Side-chain swaps in a minibinder against a MaoC family dehydratase

This site on a MaoC family dehydratase posed a mixed chemical problem. Nonpolar side chains lay among hydroxyls, charges and exposed backbone groups, across strands, loops and short helical stretches. Covering such a surface displaces water, so a binder has to weigh the packing it gains against the hydrogen bonds it must replace.

Target sequence: MFAAFRGVGENRIRESVGLAFEDFAPGQIFHHRPGITVYQTDNANEALVTLNQAAVHYDEHYASKTEFGRPLVVSTLTLQRAVGMGWKTFGRRKHIGGFSSIRLTAPVYAGDTLFSQTKILSTADDASDPECGMLDCEATVTRGETTVAVVTYTQALYRRDRGPFEALGY

Starting binder, 70 residues: GFSVDTSYDLSKPPTKEDLERDYEKLVRILNEMIKRWGKMSPEEQREIIEQLGRVVYNIDIIVARLALMQ

Structure prediction before any mutation:
């Protein structure tokens, strides 16, 4: 059983940084919490940082006069949320291996609260690093009952007792 | 590099069928850019970043327009 906290001294408790590779099995579905509300400042900053010059994302005056009536959230922000909301589960991630599919299936608007879940599609040894295993993952992002994105990607996670965590006090 | 073609005949509104076709084309382009991103040199990445922004913008517009047609 995975413990979220461990004793490391008298009255000293350390939080765990996530599951080890061995804790994952195909077919598991992790429902990530909390969700996150996208605010217009987040959306505008994403557009400007990425040099996306489309006024429909960051100019509320302009967007109010479009057929949408309000700013559209930039889908790159939605994709960032898809992966980022899993951090508590995948805190022992060494790196993301790559993305194999991205589907954007409904618009996101400022004020929407997004939730994410991750299904483990497969597990395998990491041929390039024996300290890790590879997960093939499917992240699904929703707004209410509506799916807004489905993303498949791979990631390397450290095996139990491997990686820099114990040596660095994590 | 990648070629982005999202032109519409502005004398007529796009049909739902037009939007669905263009969505699939753009998502395919996006997925190819992402698969190749880590294999590109920094200079190649800089050359396609504007195209990436336009692909993302057009996908967002199309997805929102399709939702209005429901």
């Amino acid at each position: 059983m995975f413990a979220a906290f461990r004793g490391v001294g008298e009255n000293r408790i350390r939080e765990s940084v996530g599951l080890a590779f061995e804790d994952f099995a195909p077919g598991q579905i992790f429902h990530h919490r909390p969700g996150i509300t996208v605010y217009q400042t987040d959306n505008a900053n994403e557009a400007l940082v990425t040099l996306n010059q489309a006024a429909v994302h960051y100019d509320e005056h302009y967007a109010s006069k479009t057929e949408f009536g309000r700013p559209l959230v930039v889908s790159t922000l939605t994709l960032q949320r898809a992966v980022g909301m899993g951090w508590k589960t995948f805190g022992r991630r060494k790196h993301i291996g790559g993305f194999s599919s991205i589907r954007l299936t409904a618009p996101v608007y400022a004020g929407d609260t997004l939730f994410s879940q991750t299904k483990i599609l497969s597990t395998a040894d990491d041929a390039s690093d024996p300290e890790c295993g590879m997960l093939d993952c499917e992240a699904t992002v929703t707004r209410g009952e509506t799916t807004v994105a489905v993303v498949t990607y791979t990631q390397a996670l450290y095996r139990r007792d491997r990686g820099p965590f114990e040596a660095l006090g994590y | 590099g990648f070629s982005v073609d999202t032109s519409y005949d502005l004398s007529k509104p796009p049909t739902k069928e037009d939007l669905e076709r263009d969505y699939e084309k753009l998502v395919r382009i996006l997925n190819e850019m992402i698969k190749r991103w880590g294999k590109m040199s920094p200079e190649e990445q800089r050359e396609i970043i504007e195209q990436l922004g336009r692909v993302v913008y057009n996908i967002d517009i199309i997805v929102a327009r399709l939702a209005l047609m429901q």

All structures and outcomes here came from computation, and none was confirmed by experiment. The binder met the target with two helices, the first along the strand region at target F99 to L104, the second across neighboring loops and helices. Swaps always refer to binder residues. Each trial was made on, and compared with, the best design so far, called the reference.

Trial 1. V56->S, in helix 2, left predicted affinity about unchanged. Valine had packed against target T76, whereas serine hydrogen-bonded to target S75 and its backbone, and binder L52 picked up contact with T76. The new interactions may simply have balanced the lost packing. The starting design remained the reference.

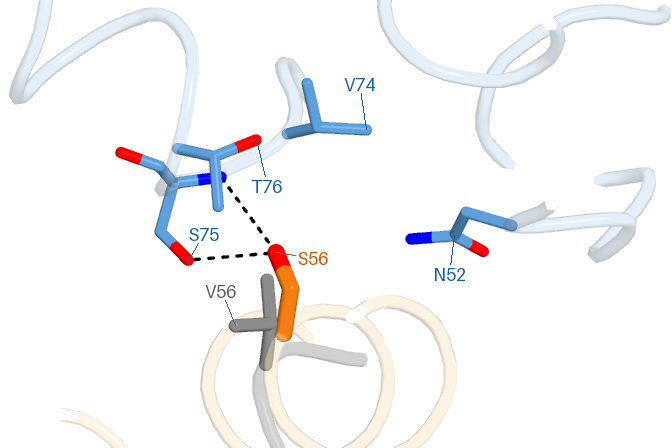
V56->S near target S75 and T76, with the old side chain gray, the new one orange and target residues blue. Dashes in these pictures mark polar contacts in a single prediction; the description keeps to bonds found in a majority of the models.

Trial 2. V63->Y, in helix 2, was predicted to diminish binding. Valine had rested against the target loop at A106 and P107. The variant could not be placed reliably on the target, so its contacts were unknown, but a large aromatic ring plausibly did not fit there.

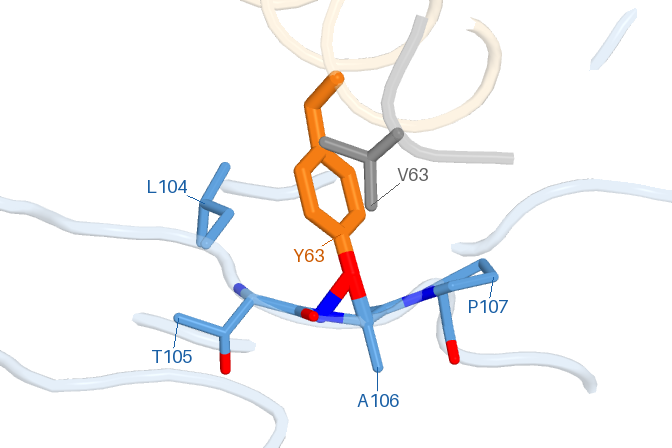
V63->Y beside target L104, A106 and P107.

Trial 3. E24->Q + G53->F + I61->V underperformed in silico. E24, in helix 1, had no consistent target partner. In helix 2, G53 had grazed target N52 and I61 had packed against target F68. No dependable complex emerged. Crowding by phenylalanine and thinner packing by valine were both possible, and the swaps could not be separated.

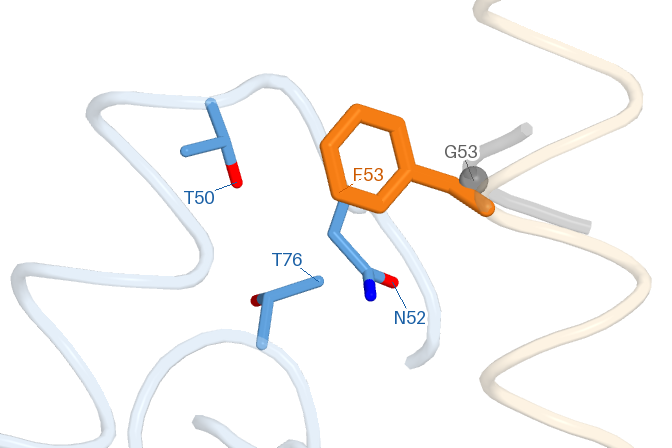
G53->F near target T50, N52 and T76.

Trial 4. With Y23->L + I34->Y + I61->Q, predicted affinity decreased. In helix 1, Y23 had hydrogen-bonded to the target's L104 backbone and I34 had leaned on target F99. The swaps removed a hydrogen-bonding group, enlarged one nonpolar contact residue and made the partner of target F68 polar. Any of these could have mattered, as the binding geometry became uncertain.

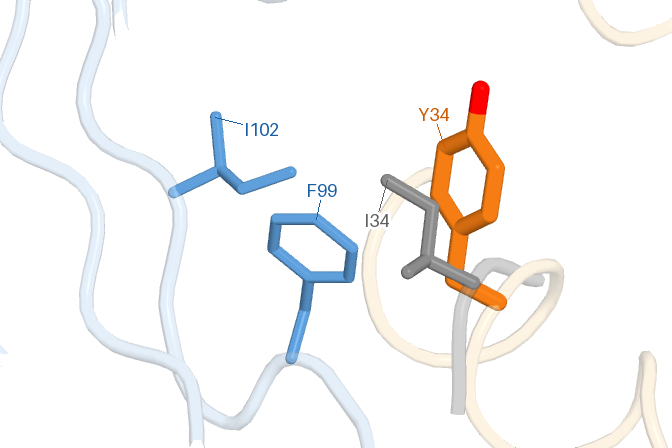
I34->Y by target F99 and I102, with the variant overlaid on the earlier design's pose.

Trial 5. L68->F, near the end of helix 2, gave a predicted loss. Leucine had lain against target E67 and F68. Although two phenylalanines can pack well together, no trustworthy arrangement was found, hinting that the rigid ring was awkward to accommodate.

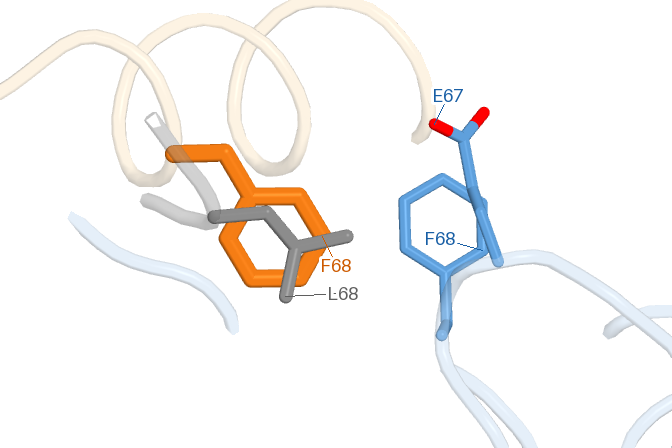
L68->F next to target E67 and F68.

Trial 6. K35->L + V63->Y + R65->Y lowered predicted affinity. K35, in helix 1, had only brushed target F99, while R65, in helix 2, had formed a salt bridge with target E67 and packed on target F68. The variant's position on the target was unresolved. Since V63->Y had brought a loss alone, the cost of removing the salt bridge could not be judged.

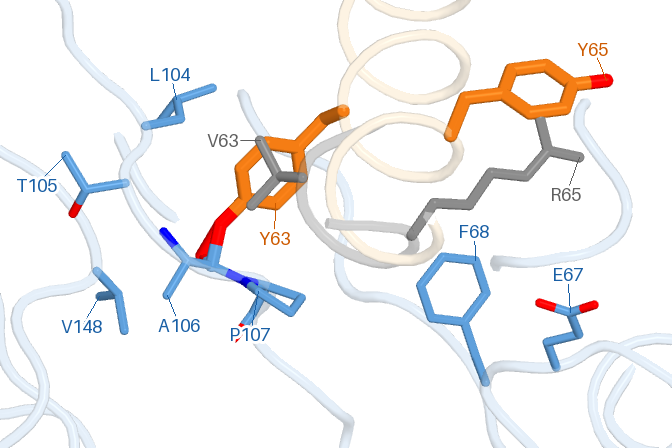
V63->Y and R65->Y with target E67, F68, A106 and P107.

Trial 7. L30->A, in helix 1, underperformed the reference in silico. Leucine had made only marginal contact with target L104, yet its truncation left no convincing complex. The contacts did not explain this; L30 may have supported the packing between the binder's helices.

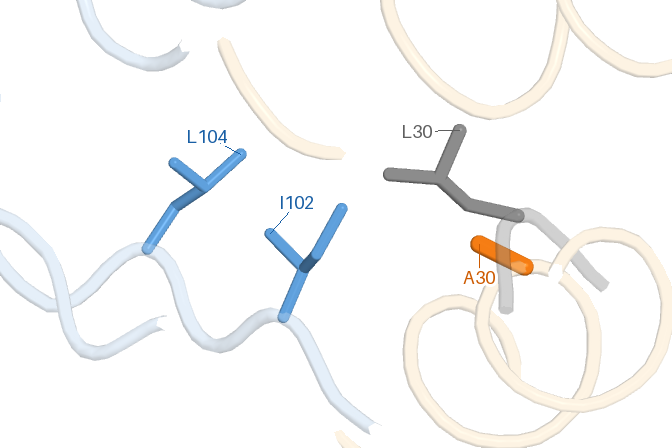
L30->A near target I102 and L104.

Trial 8. L68->E made little difference to predicted binding and was not kept. Leucine's packing against target E67 and F68 gave way to a carboxylate close to the like charge of E67. Together with trial 5, this suggested a position that tolerated a flexible charged chain more readily than a bulky ring.

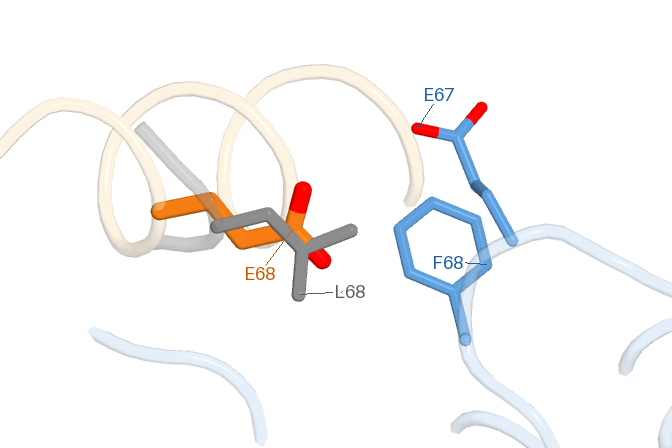
L68->E alongside target E67 and F68.

Trial 9. D60->L, in helix 2, was predicted to boost binding greatly. Aspartate had contacted target H57, V74 and S75, hydrogen-bonding to S75 and its backbone. Leucine packed against target L72 instead. Elsewhere, binder E20 gained a salt bridge to target R103, and binder Y23 and L26 reached target I102, while binder N31, Y57 and V63 each lost a contact. The benefit may therefore have come from a resettled interface as much as from leucine's own packing. This variant became the reference.

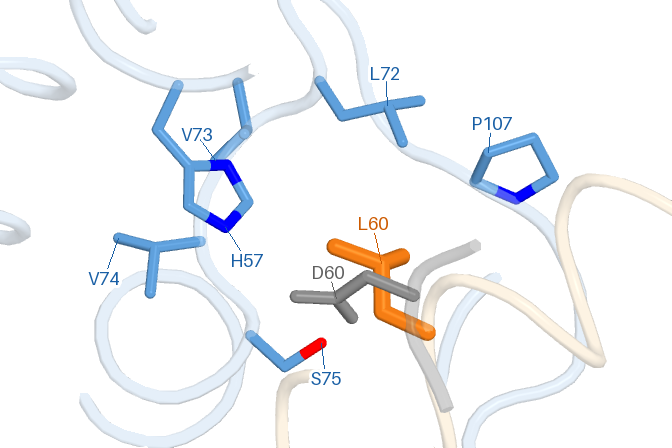
D60->L among target H57, L72, V74 and S75.

Trial 10. E20->S + V27->S + R46->Q produced a large predicted loss. E20 had paired with target R103, V27 in helix 1 had packed along target F99 to I102, and R46 in helix 2 had touched target L51. The variant had no well-defined placement. Losing valine's broad coverage of the strand was a plausible cause, though none of the swaps was tested alone.

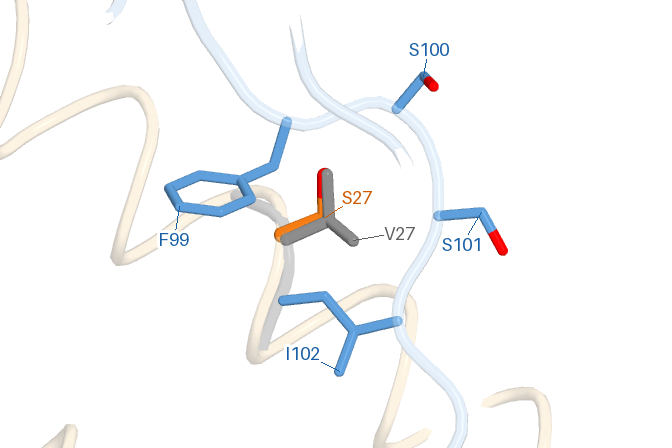
V27->S against target F99, S100, S101 and I102, with the variant superimposed on the earlier design's pose.

Trial 11. Y23->F sharply decreased predicted affinity. Phenylalanine still packed against target R103 and L104, but lost the contact with target I102 and the hydrogen bond to the L104 backbone. Binder R46 and V63 also shed contacts, while binder V56 gained one. As only a hydroxyl had been removed, its bond to the strand probably helped anchor helix 1.

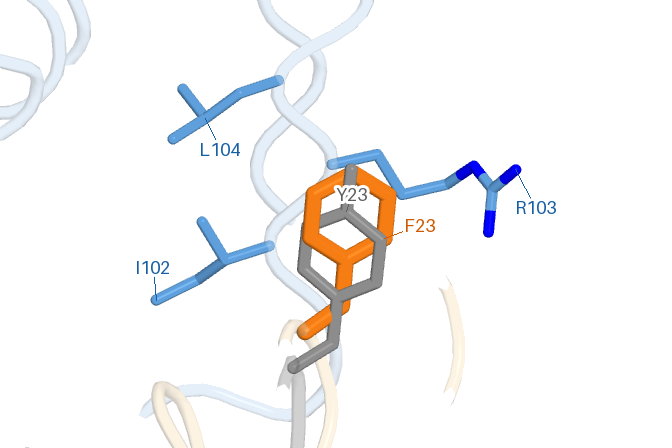
Y23->F beside target I102, R103 and L104.

Trial 12. Y23->Q + R54->K + L60->D outperformed the reference in silico by a wide margin. Glutamine kept the hydrogen bond to the target's L104 backbone and packed on I102 and R103. Position 54, in helix 2, had no lasting target contact with either side chain. The restored D60 regained target H57, V74 and both hydrogen bonds at S75. Binder G53 formed a backbone hydrogen bond with target N52, and the salt bridge from binder E20 disappeared. Perhaps the slimmer glutamine let both polar anchors seat together, which would reconcile this result with trial 9, but no swap was isolated. All three were carried into the new reference.

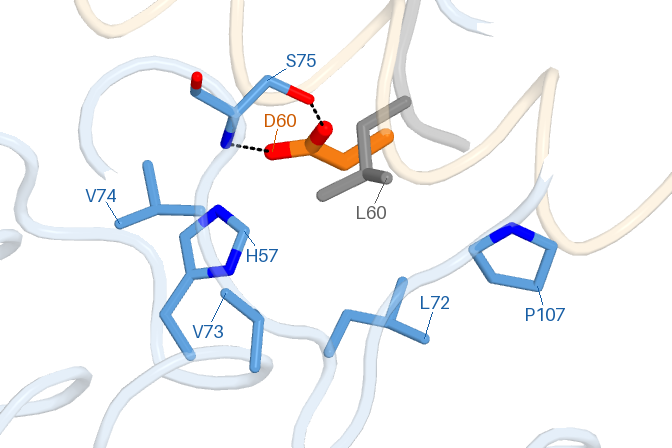
L60->D amid target H57, L72, V74 and S75.

Trial 13. G53->S had no appreciable effect on predicted affinity. Glycine's backbone hydrogen bond with target N52 was replaced by packing on N52 and a bond to the target's T50 backbone. This looked like an even trade, and glycine stayed.

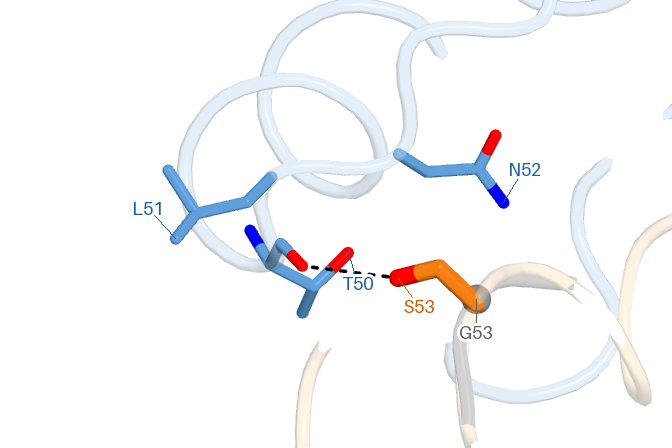
G53->S by target T50, L51 and N52.

Trial 14. L26->I + V56->I + D60->V was predicted to weaken binding. In helix 1, firm packing on target I102 faded to glancing contacts at position 26. I56 added target V74 to its neighbors. V60 kept aspartate's packing partners and added target L72, but could not hydrogen-bond to S75. The extra nonpolar contact apparently did not offset these losses, though trial 9 showed that those bonds were not needed in every setting.

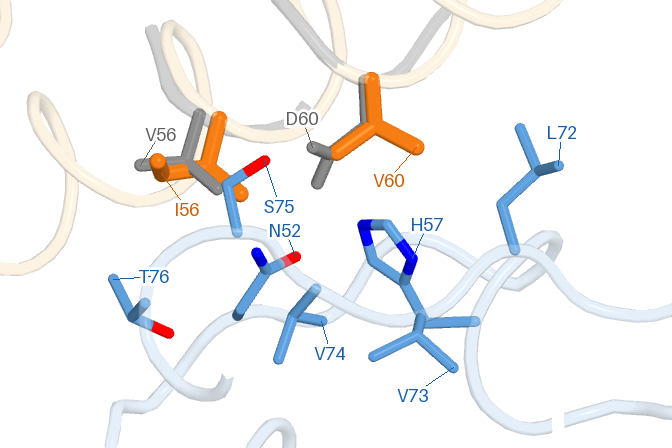
D60->V and V56->I near target H57, L72, V74, S75 and T76.

Trial 15. R36->N + E47->R + G53->S performed about as well as the reference in silico and was not adopted. Position 36 in helix 1 and position 47 in helix 2 engaged the target neither before nor after. S53 repeated its contacts from trial 13, and binder L52 slipped off target T76. The charge changes, away from the interface, seemed to matter little.

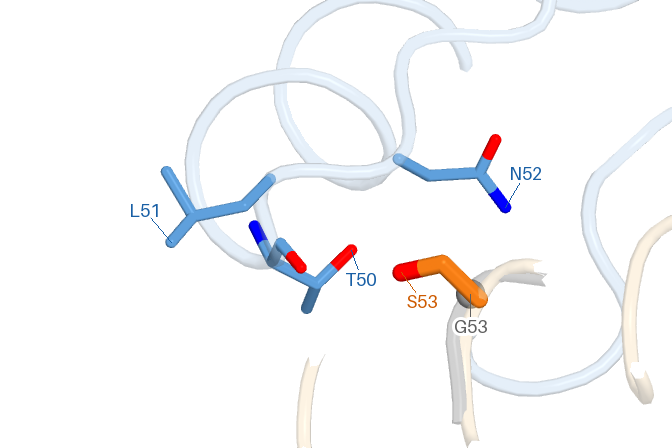
G53->S with target T50, L51 and N52.

Trial 16. G53->S + I61->L + V63->S greatly diminished predicted binding. I61 had packed against target F68, and V63 against target L104, A106 and P107. No reliable complex was obtained. Because G53->S had been neutral alone, suspicion fell on the reshaped side chain at 61, the loss of nonpolar packing at 63, or both.

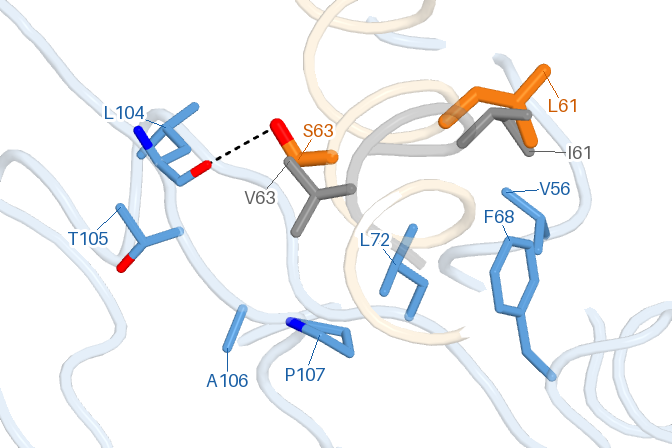
V63->S and I61->L near target F68, L104, A106 and P107.

Trial 17. Q45->R, in helix 2, left predicted binding essentially level. Neither side chain held a target contact, so the added charge presumably faced solvent. The reference was retained.

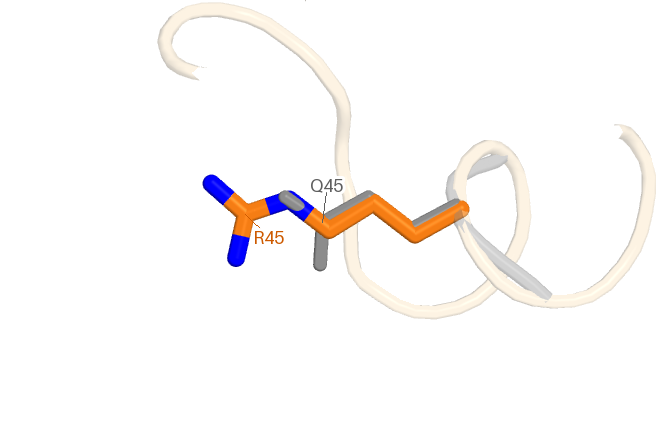
Q45->R, with no target residue near enough to be drawn.

The best design was that of trial 12. It far outperformed the start in silico, with a confidently modelled interface. Position 60 had returned to aspartate, so the net change was just Y23->Q + R54->K, and of these only Q23 contacted the target.

Final binder: GFSVDTSYDLSKPPTKEDLERDQEKLVRILNEMIKRWGKMSPEEQREIIEQLGKVVYNIDIIVARLALMQ

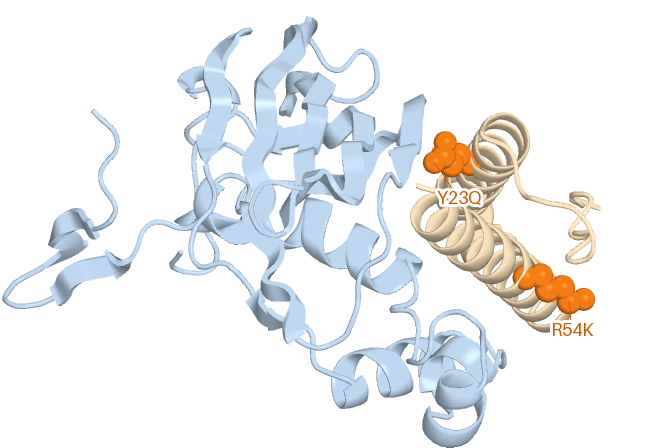
The whole final complex, with the target pale blue, the binder pale orange and side chains differing from the start as orange spheres.

For this target, the predictions favored polar anchors set within compact nonpolar packing. On helix 1, they favored a side chain at 23 able to hydrogen-bond to the target's L104 backbone, with glutamine in the best design. Binder L26, V27, L30 and I34 covered target F99 and I102, and binder N31 bonded to the F99 backbone. On helix 2, position 60 appeared to depend on context: leucine was preferred in the starting background, while the best design paired Q23 with an aspartate bonded to target S75. That design also kept I61 and R65 against target F68, a salt bridge from R65 to target E67, and a small branched V63 against target L104, A106 and P107.

Serine at binder 53 or 56, glutamate at 68 and changes at 36, 45 and 47 were tolerated without predicted gain. The predictions argued against aromatic rings at 63 or 68, truncation of L30 and loss of the hydrogen bond at 23. Less certainly, since those swaps came in groups, they also disfavored serine at 27 or 63 and replacement of I61.